# Mutating an antibody against an Hpt domain

The target, an Hpt domain-containing protein from Zooshikella: MEHIDLAALQELQEVMEDEYNQLVETFIRDSEQRIAAMDEALAEHDAEQMRELAHSLKGSCLNMFITPLAHLAREIENLARERQLEPISPLILGLQQEFKTVSRLLKETLTD

The starting antibody Fv: VH: EVQLVESGGGLVQPGGSLRLSCAASGFSIRFSPTHWVRQAPGKGLEWVAATQVIRGTTTYADSVKGRFTISADTSKNTAYLQMNSLRAEDTAVYYCARGVIVSPYLFTYWGQGTLVTVSS VL: DIQMTQSPSSLSASVGDRVTITCRASQSIFSYLAWYQQKPGKAPKLLIYSASTLQSGVPSRFSGSRSGTDFTLTISSLQPEDFATYYCQQYFELATFGQGTKVEIK

A model of the two together, with the target as the first chain:
């Protein structure tokens, strides 16, 4: 149910001060690029590239306290590590849906 | 303002040990990844080690694994590099660098460095 | 391991010149490429990240671009303060630097 640990994110926001909005914008932009690249890696049957993309997205999500999205990325990473690409396609769809929700929620935390 | 101040460099014999410190201010090492990057005299940059306190992880370059240990004391907002079994090729200026939370290996701020010389 | 091949290793240029430095990654790193400037005796300074995004406070004469695994740093009109060594660095998986490009006054 909790897409983002908002209490932890609020602590991060307080520590980051003026840098917080740029941090959120960077996360959204970079995550969009990683997810788009996952579609390409899947189409090319490139398991190592898929693993690296998923690992990177998982790390960014954990650092922003976005645990459900991080767990989806970890599932993709684990399957890619074992070169099992077929089950990844439906997980990417779930990842995209969760990312839309996370992006909307993060944008609501932005300050003037 | 963000600052990183390295200390603890010096002259040491091969096989010796040194401990470097990186005192951070203007940001929290609890949240921001912290790194050591070194540069041998007249040479390029080489990443050495990272700590990501939030994730509970430390990561090392192959050239230093088993000899160097990065650690953090969040109450002092200070990172450390314990260097053991030092070799001549470890001679370098050691920089502390701040990573970006969502891209941990992008180095946005650097300290001024501390020189480590490993020589008989 | 991701290797970064930077060229040239050095170049000489005059104030006002257009300078181009290139960097090639050994595999796709998408746009996770940074450029740093380092002056003698000083720490590196971040110029560009995400291949083409200028860090705050960096003059607009600096620009970066990407074509596949090839990355370019351009200085459109070289200034006296731009004589330095420049490094590319991938940050997609760990950190790997190019060997550096020394820009010297002609």
């Amino acid at each position: 149910m909790e897409h983002i640990d908002l209490a932890a994110l609020q602590e991060l926001q307080e520590v980051m001060e003026d840098e917080y909005n740029q941090l959120v914008e960077t996360f959204i932009r970079d995550s969009e690029q990683r997810i788009a690249a996952m579609d390409e890696a899947l189409a090319e049957h490139d398991a190592e590239q898929m693993r690296e993309l998923a690992h990177s997205l998982k790390g960014s999500c954990l650092n922003m306290f976005i645990t459900p999205l991080a767990h989806l990325a970890r599932e993709i990473e684990n399957l890619a590590r074992e070169r099992q690409l077929e089950p990844i396609s439906p997980l990417i769809l779930g990842l995209q849906q969760e990312f839309k929700t996370v992006s909307r929620l993060l944008k609501e935390t932005l300050t003037d | 303002e963000v600052q990183l101040v390295e200390s603890g460099g010096g002259l040491v014999q091969p096989g010796g040990s040194l401990r470097l410190s990186c005192a951070a201010s203007g940001f929290s090492i609890r949240f921001s990844p912290t790194h050591w990057v070194r540069q041998a005299p007249g040479k390029g940059l080489e990443w050495v080690a990272a700590t990501q306190v939030i994730r509970g992880t430390t990561t090392y370059a192959d050239s230093v694994k088993g000899r160097f240990t990065i650690s953090a004391d969040t109450s002092k907002n200070t990172a450390y590099l314990q260097m053991n079994s030092l070799r001549a090729e470890d001679t370098a200026v050691y920089y502390c660098a701040r990573g970006v939370i969502v891209s941990p290996y992008l180095f946005t701020y650097w300290g001024q460095g501390t020189l480590v010389t490993v020589s008989s | 391991d991701i290797q970064m091949t930077q060229s040239p290793s050095s170049l000489s240029a005059s104030v006002g010149d257009r300078v181009t430095i290139t960097c090639r990654a050994s595999q796709s790193i998408f746009s996770y490429l940074a450029w740093y400037q380092q002056k003698p005796g000083k720490a590196p300074k971040l110029l560009i990240y995400s291949a083409s995004t200028l860090q705050s406070g960096v003059p607009s004469r600096f620009s970066g671009s990407r074509s596949g695994t090839d990355f370019t740093l351009t200085i459109s009109s070289l200034q006296p303060e731009d004589f330095a060594t420049y490094y590319c660095q991938q940050y997609f998986e760990l950190a790997t630097f190019g060997q550096g490009t020394k820009v010297e006054i002609k």

The site is mostly helical, mixing nonpolar residues such as Leu12, Val15, Leu23 and Leu53 with charged ones such as Asp30, Arg34 and Glu52; Phe65 lies in a loop. Antibody residues carry H: (heavy) or L: (light) and are numbered sequentially along each chain, while target residues have no prefix.

All structures here are computer models, and the binding outcomes are predicted from them, not measured. Each mutant is made from, and compared with, the parent sequence, meaning the best design so far.

## CDR-L3, CDR-H2 and their neighbors

What does L:E93D do in CDR-L3?

Result: The mutant scores about level with the parent sequence, which is kept. L:Glu93 only grazes His55, and the shorter aspartate lies near the similarly charged Glu52. Neither makes a substantial favorable contact, which may be why the swap matters little.

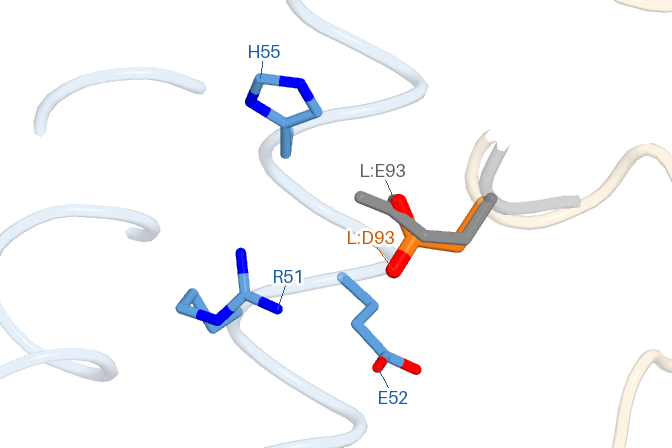
L:E93D near Arg51, Glu52 and His55, with the old side chain gray, the new one orange and target residues blue. The close-ups each come from a single predicted structure, whose polar contacts are dashed; some don't hold up in repeat predictions, and the text doesn't count them.

How does H:R55S fare in CDR-H2?

Result: Predicted binding is weaker, so arginine stays. H:Arg55 rests against Asn63, whereas with serine the model finds no reliable placement for the antibody. Serine may be too short to maintain that contact.

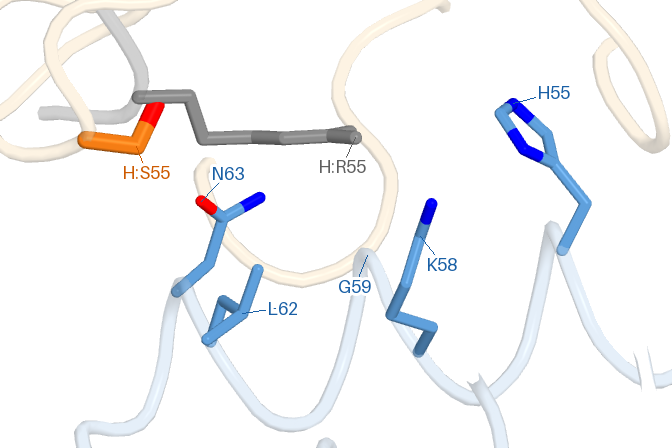
H:R55S with target Gly59, Leu62 and Asn63.

What happens with H:S103D in CDR-H3?

Result: The mutant scores far above the parent sequence and replaces it. H:Ser103 donates a hydrogen bond to Asp30; the aspartate instead forms a salt bridge with Arg34. Pairing with that positive charge apparently outweighs having the negative Asp30 close by. Elsewhere, H:Arg55 gains contact with Leu62.

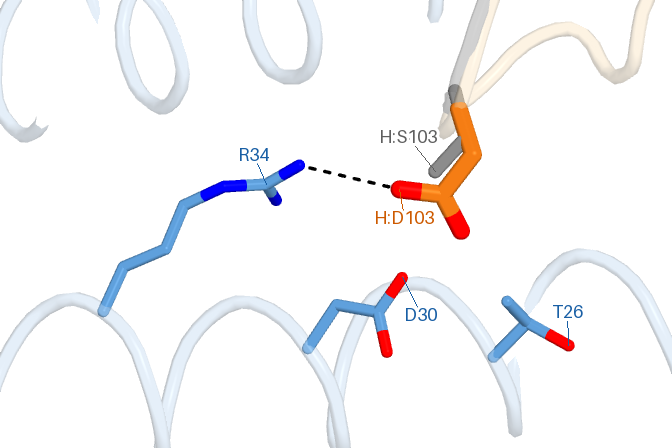
H:S103D with target Thr26, Asp30 and Arg34.

What about H:R55Q together with L:S31D?

Result: The pair is expected to help, and both mutations are carried forward. H:Gln55 keeps arginine's contacts with Leu62 and Asn63, and adds hydrogen bonds to Asn63 and the Gly59 backbone. Its amide can both donate and accept such bonds, and reaches farther than serine. In CDR-L1, L:Ser31 has no steady partner, while L:Asp31 just brushes Gln33. Glutamine shows the clearer new contacts, but the gain belongs to the pair.

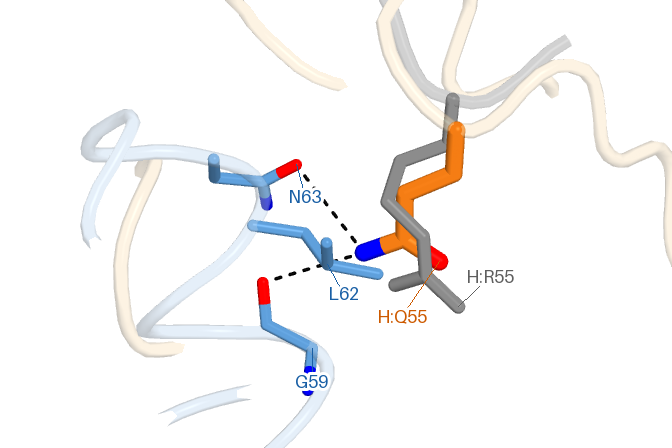
H:R55Q with target Gly59, Leu62 and Asn63.

## The nonpolar patches and their edges

What is the effect of H:F31M in CDR-H1?

Result: By the model, this mutant is far less likely to bind, and it is dropped. H:Phe31 nestles against Glu11, Leu12, Val15 and Phe65. With methionine, the complex has no dependable arrangement. A flexible chain, although hydrophobic, probably cannot cover this patch as the flat phenyl ring does.

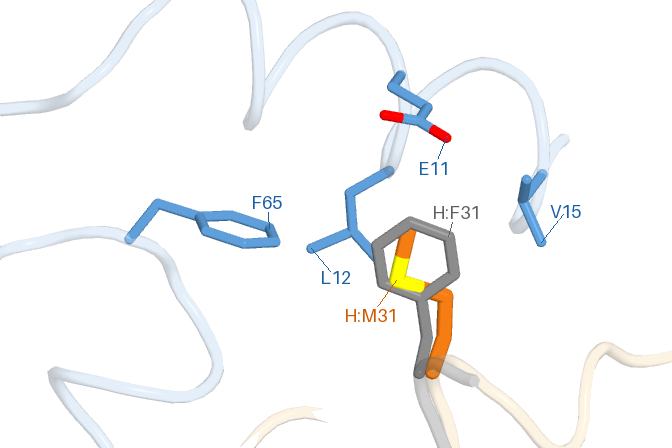
H:F31M with target Glu11, Leu12, Val15 and Phe65.

How does H:F31L combined with H:I101M compare?

Result: It scores far below the parent sequence and is set aside. Besides replacing the H:Phe31 ring, it alters H:Ile101 in CDR-H3, which lies against Met16, Leu23 and Asn63 and hydrogen-bonds to Asn63 through its backbone. The model cannot place this mutant with confidence. Both mutations preserve hydrophobicity while changing shape, and either could be responsible.

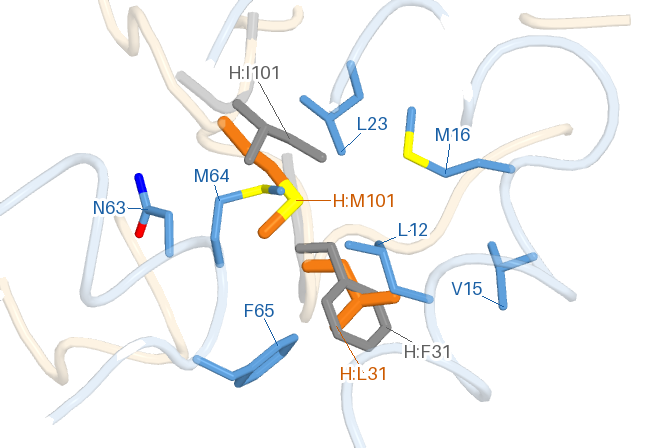
H:F31L and H:I101M with target Leu12, Val15, Met16, Leu23, Asn63 and Phe65.

What does L:F30P do in CDR-L1?

Result: The mutation is expected to hurt and is not kept. L:Phe30 covers Ala37, Gln49 and Leu53, while proline only skims Gln49. L:Ser28 gains a hydrogen bond to Gln49 and L:Phe92 comes into contact with it, but these apparently cannot make up for the lost nonpolar coverage.

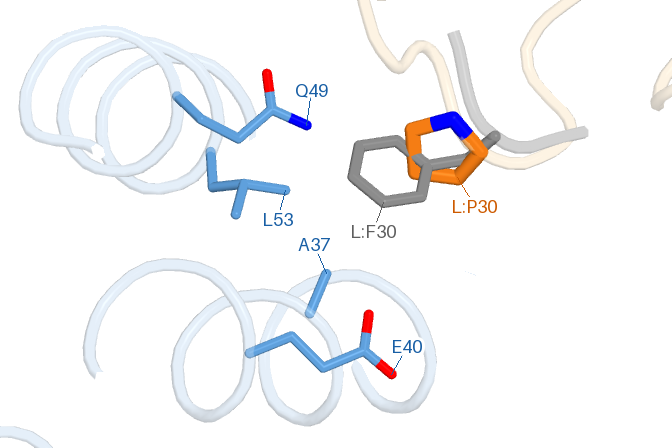
L:F30P with target Ala37, Gln49 and Leu53.

What comes of pairing H:S28L with L:Y49W?

Result: Predicted binding is about the same, and the parent sequence stands. In CDR-H1, leucine turns serine's faint contact with Val15 into a fuller one. In the light-chain framework, L:Tyr49 grazes Gln22 and Arg29; tryptophan also reaches Thr26, but all its contacts remain light. Extra bulk at these seemingly peripheral positions brings no net gain.

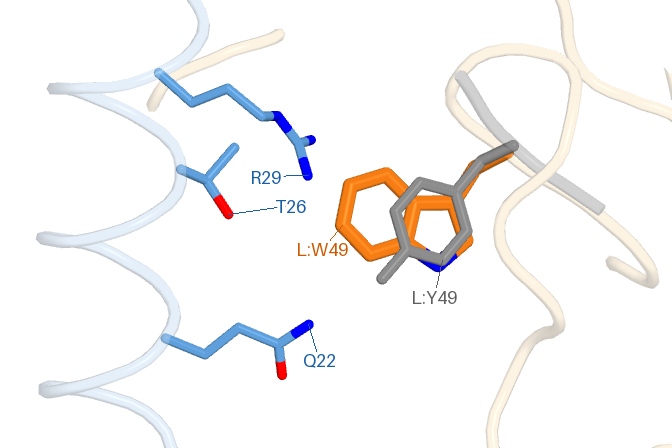
L:Y49W with target Gln22, Thr26 and Arg29.

How does H:I54Y fare in CDR-H2?

Result: Predicted binding is much weaker, so isoleucine remains. H:Ile54 leans on Phe65, which H:Phe31 also touches. With tyrosine, no trustworthy complex emerges. The longer ring and its polar hydroxyl may not fit where a compact, branched side chain does.

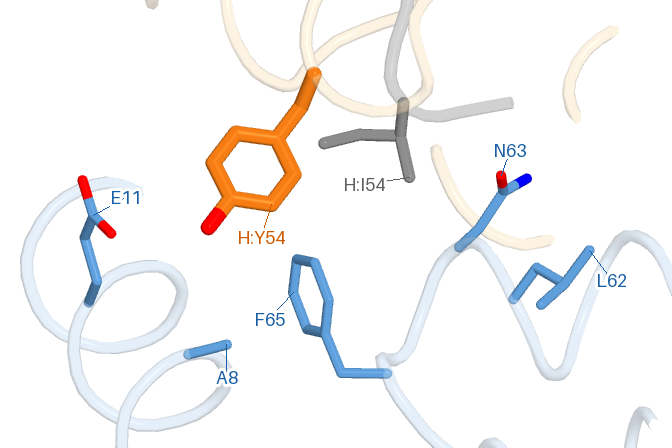
H:I54Y with target Leu62, Asn63 and Phe65.

What happens when L:F30A and L:F92Y are made together?

Result: The mutant is far less likely to bind, by the model, and is discarded. In the parent sequence both rings meet Leu53, with L:Phe92 of CDR-L3 also lying along Glu52. The mutant's position on the target is uncertain. Alanine removes one ring, as proline did, and tyrosine adds a hydroxyl to the other; their effects cannot be separated.

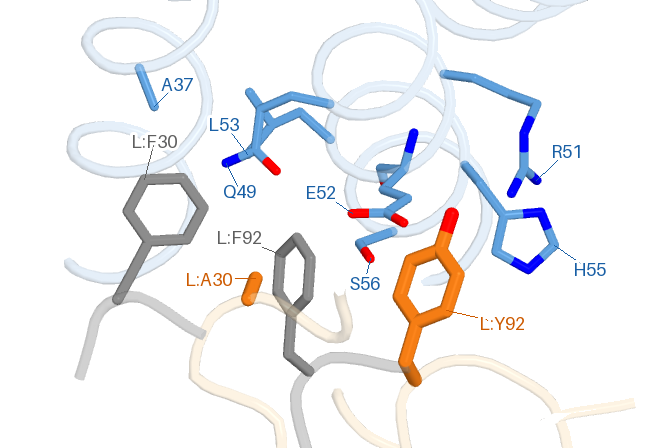
L:F30A and L:F92Y with target Ala37, Gln49, Glu52 and Leu53.

## CDR-L1 and the heavy-chain loops

What is the effect of L:Y32R in CDR-L1?

Result: It scores below the parent sequence, which is retained. L:Tyr32 lies against Arg34 and hydrogen-bonds to it. The new arginine contacts Asp30, forms a salt bridge with it and hydrogen-bonds to Gln33, but also brings a positive charge close to Arg34. That repulsion, along with losing the ring, plausibly costs more than the new bonds return.

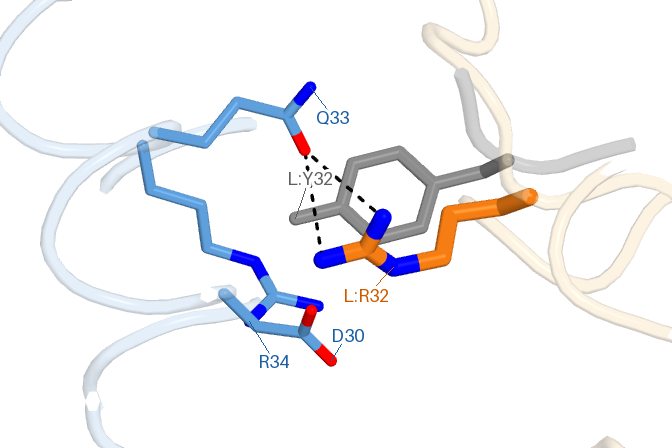
L:Y32R with target Asp30, Gln33 and Arg34.

What about H:F31W?

Result: This mutation is expected to hurt greatly and is left behind. Tryptophan touches the same residues as phenylalanine, Glu11, Leu12, Val15 and Phe65, so the contacts do not explain the loss. Taken with the methionine mutant, it suggests that the patch needs the particular size and shape of a phenyl ring.

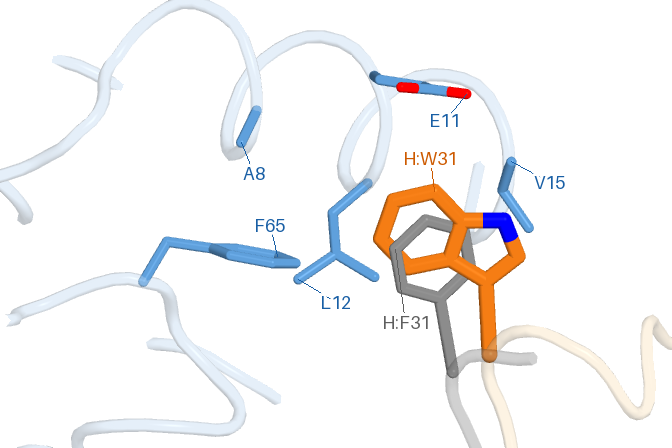
H:F31W with target Glu11, Leu12, Val15 and Phe65.

How does H:F31M fare alongside H:Y109H?

Result: The mutant scores far below the parent sequence, and neither mutation is adopted. H:Tyr109 in CDR-H3 has no consistent contact with the target, and the model settles on no convincing complex for the mutant. H:F31M alone gives a similarly large drop, so histidine offers no evident rescue, and its own effect is unknown.

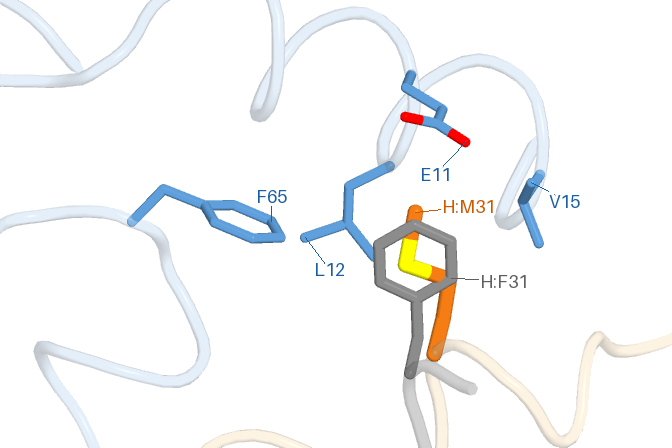
H:F31M with target Glu11, Leu12, Val15 and Phe65.

What does L:Y32F do?

Result: Predicted binding is much stronger, and this mutant becomes the parent sequence. Removing the hydroxyl gives up tyrosine's hydrogen bond to Arg34, but the ring now lies across Asp30, Gln33 and Arg34. L:Asp31 settles against Gln33 and gains a backbone hydrogen bond with it, while L:Tyr49 hydrogen-bonds to Gln22. An uncharged ring without the hydroxyl seems to seat the light chain better, since even polar target side chains offer carbon surfaces to rest on.

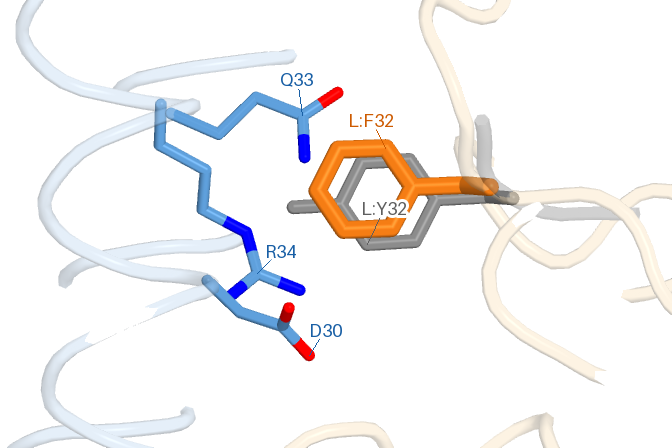
L:Y32F with target Asp30, Gln33 and Arg34.

What happens with H:Q55Y?

Result: By the model, the mutant is much less likely to bind, so glutamine is kept. Tyrosine still touches Leu62 but loses the hydrogen bond to the Gly59 backbone and all contact with Asn63. H:Gln52 also loses its hydrogen bond to Asn63, and L:Phe32 its contact with Gln33. The rigid ring probably disturbs a polar network that a slender, flexible side chain can fit into.

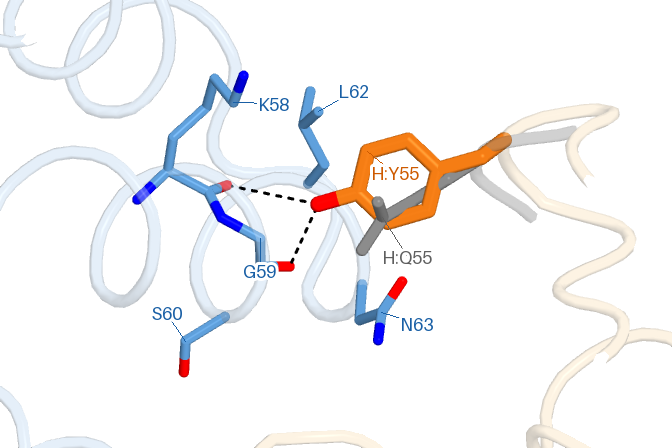
H:Q55Y with target Gly59, Leu62 and Asn63.

## The whole interface

The best design carries H:R55Q, H:S103D, L:S31D and L:Y32F. It scores far above the starting antibody, and its interface is modelled with confidence.

Its sequence: VH: EVQLVESGGGLVQPGGSLRLSCAASGFSIRFSPTHWVRQAPGKGLEWVAATQVIQGTTTYADSVKGRFTISADTSKNTAYLQMNSLRAEDTAVYYCARGVIVDPYLFTYWGQGTLVTVSS VL: DIQMTQSPSSLSASVGDRVTITCRASQSIFDFLAWYQQKPGKAPKLLIYSASTLQSGVPSRFSGSRSGTDFTLTISSLQPEDFATYYCQQYFELATFGQGTKVEIK

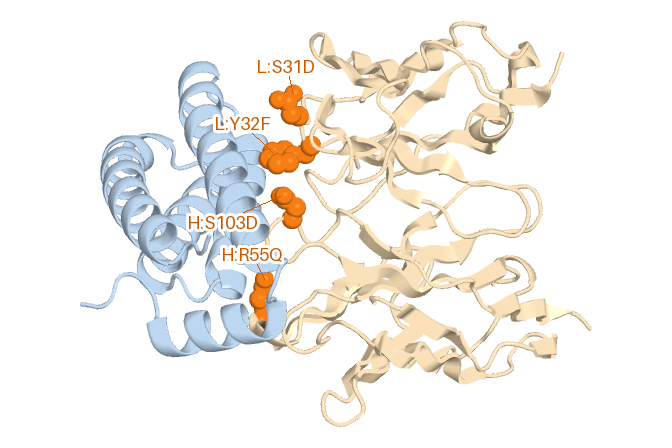
The final complex, with the target pale blue, the antibody pale orange and side chains that differ from the start as orange spheres.

What does this target want from a binder?

The predictions favor closely fitted nonpolar side chains: phenylalanine at H:31 against Leu12, Val15 and Phe65, isoleucine at H:54 beside Phe65, and phenylalanine at L:30 over Ala37 and Leu53. L:Phe92 and H:Ile101 add to this nonpolar contact, though each is changed only in a double mutant. H:Val102, against Leu23, Thr26, Phe27 and Met64, is untested, as are the salt bridges from H:Arg30 to Glu11 and H:Arg98 to Glu19.

Around Arg34, the predictions favor aspartate at H:103 and phenylalanine at L:32. Near Gly59 and Asn63, they favor a flexible hydrogen-bonding side chain at H:55, with glutamine supported only in combination with L:Asp31.

They offer little reward for the peripheral changes tried at L:93, H:28 and L:49. They argue against replacing the H:Phe31 or L:Phe30 rings, putting tyrosine at H:54, using serine or tyrosine at H:55, and placing a positive charge at L:32 beside Arg34.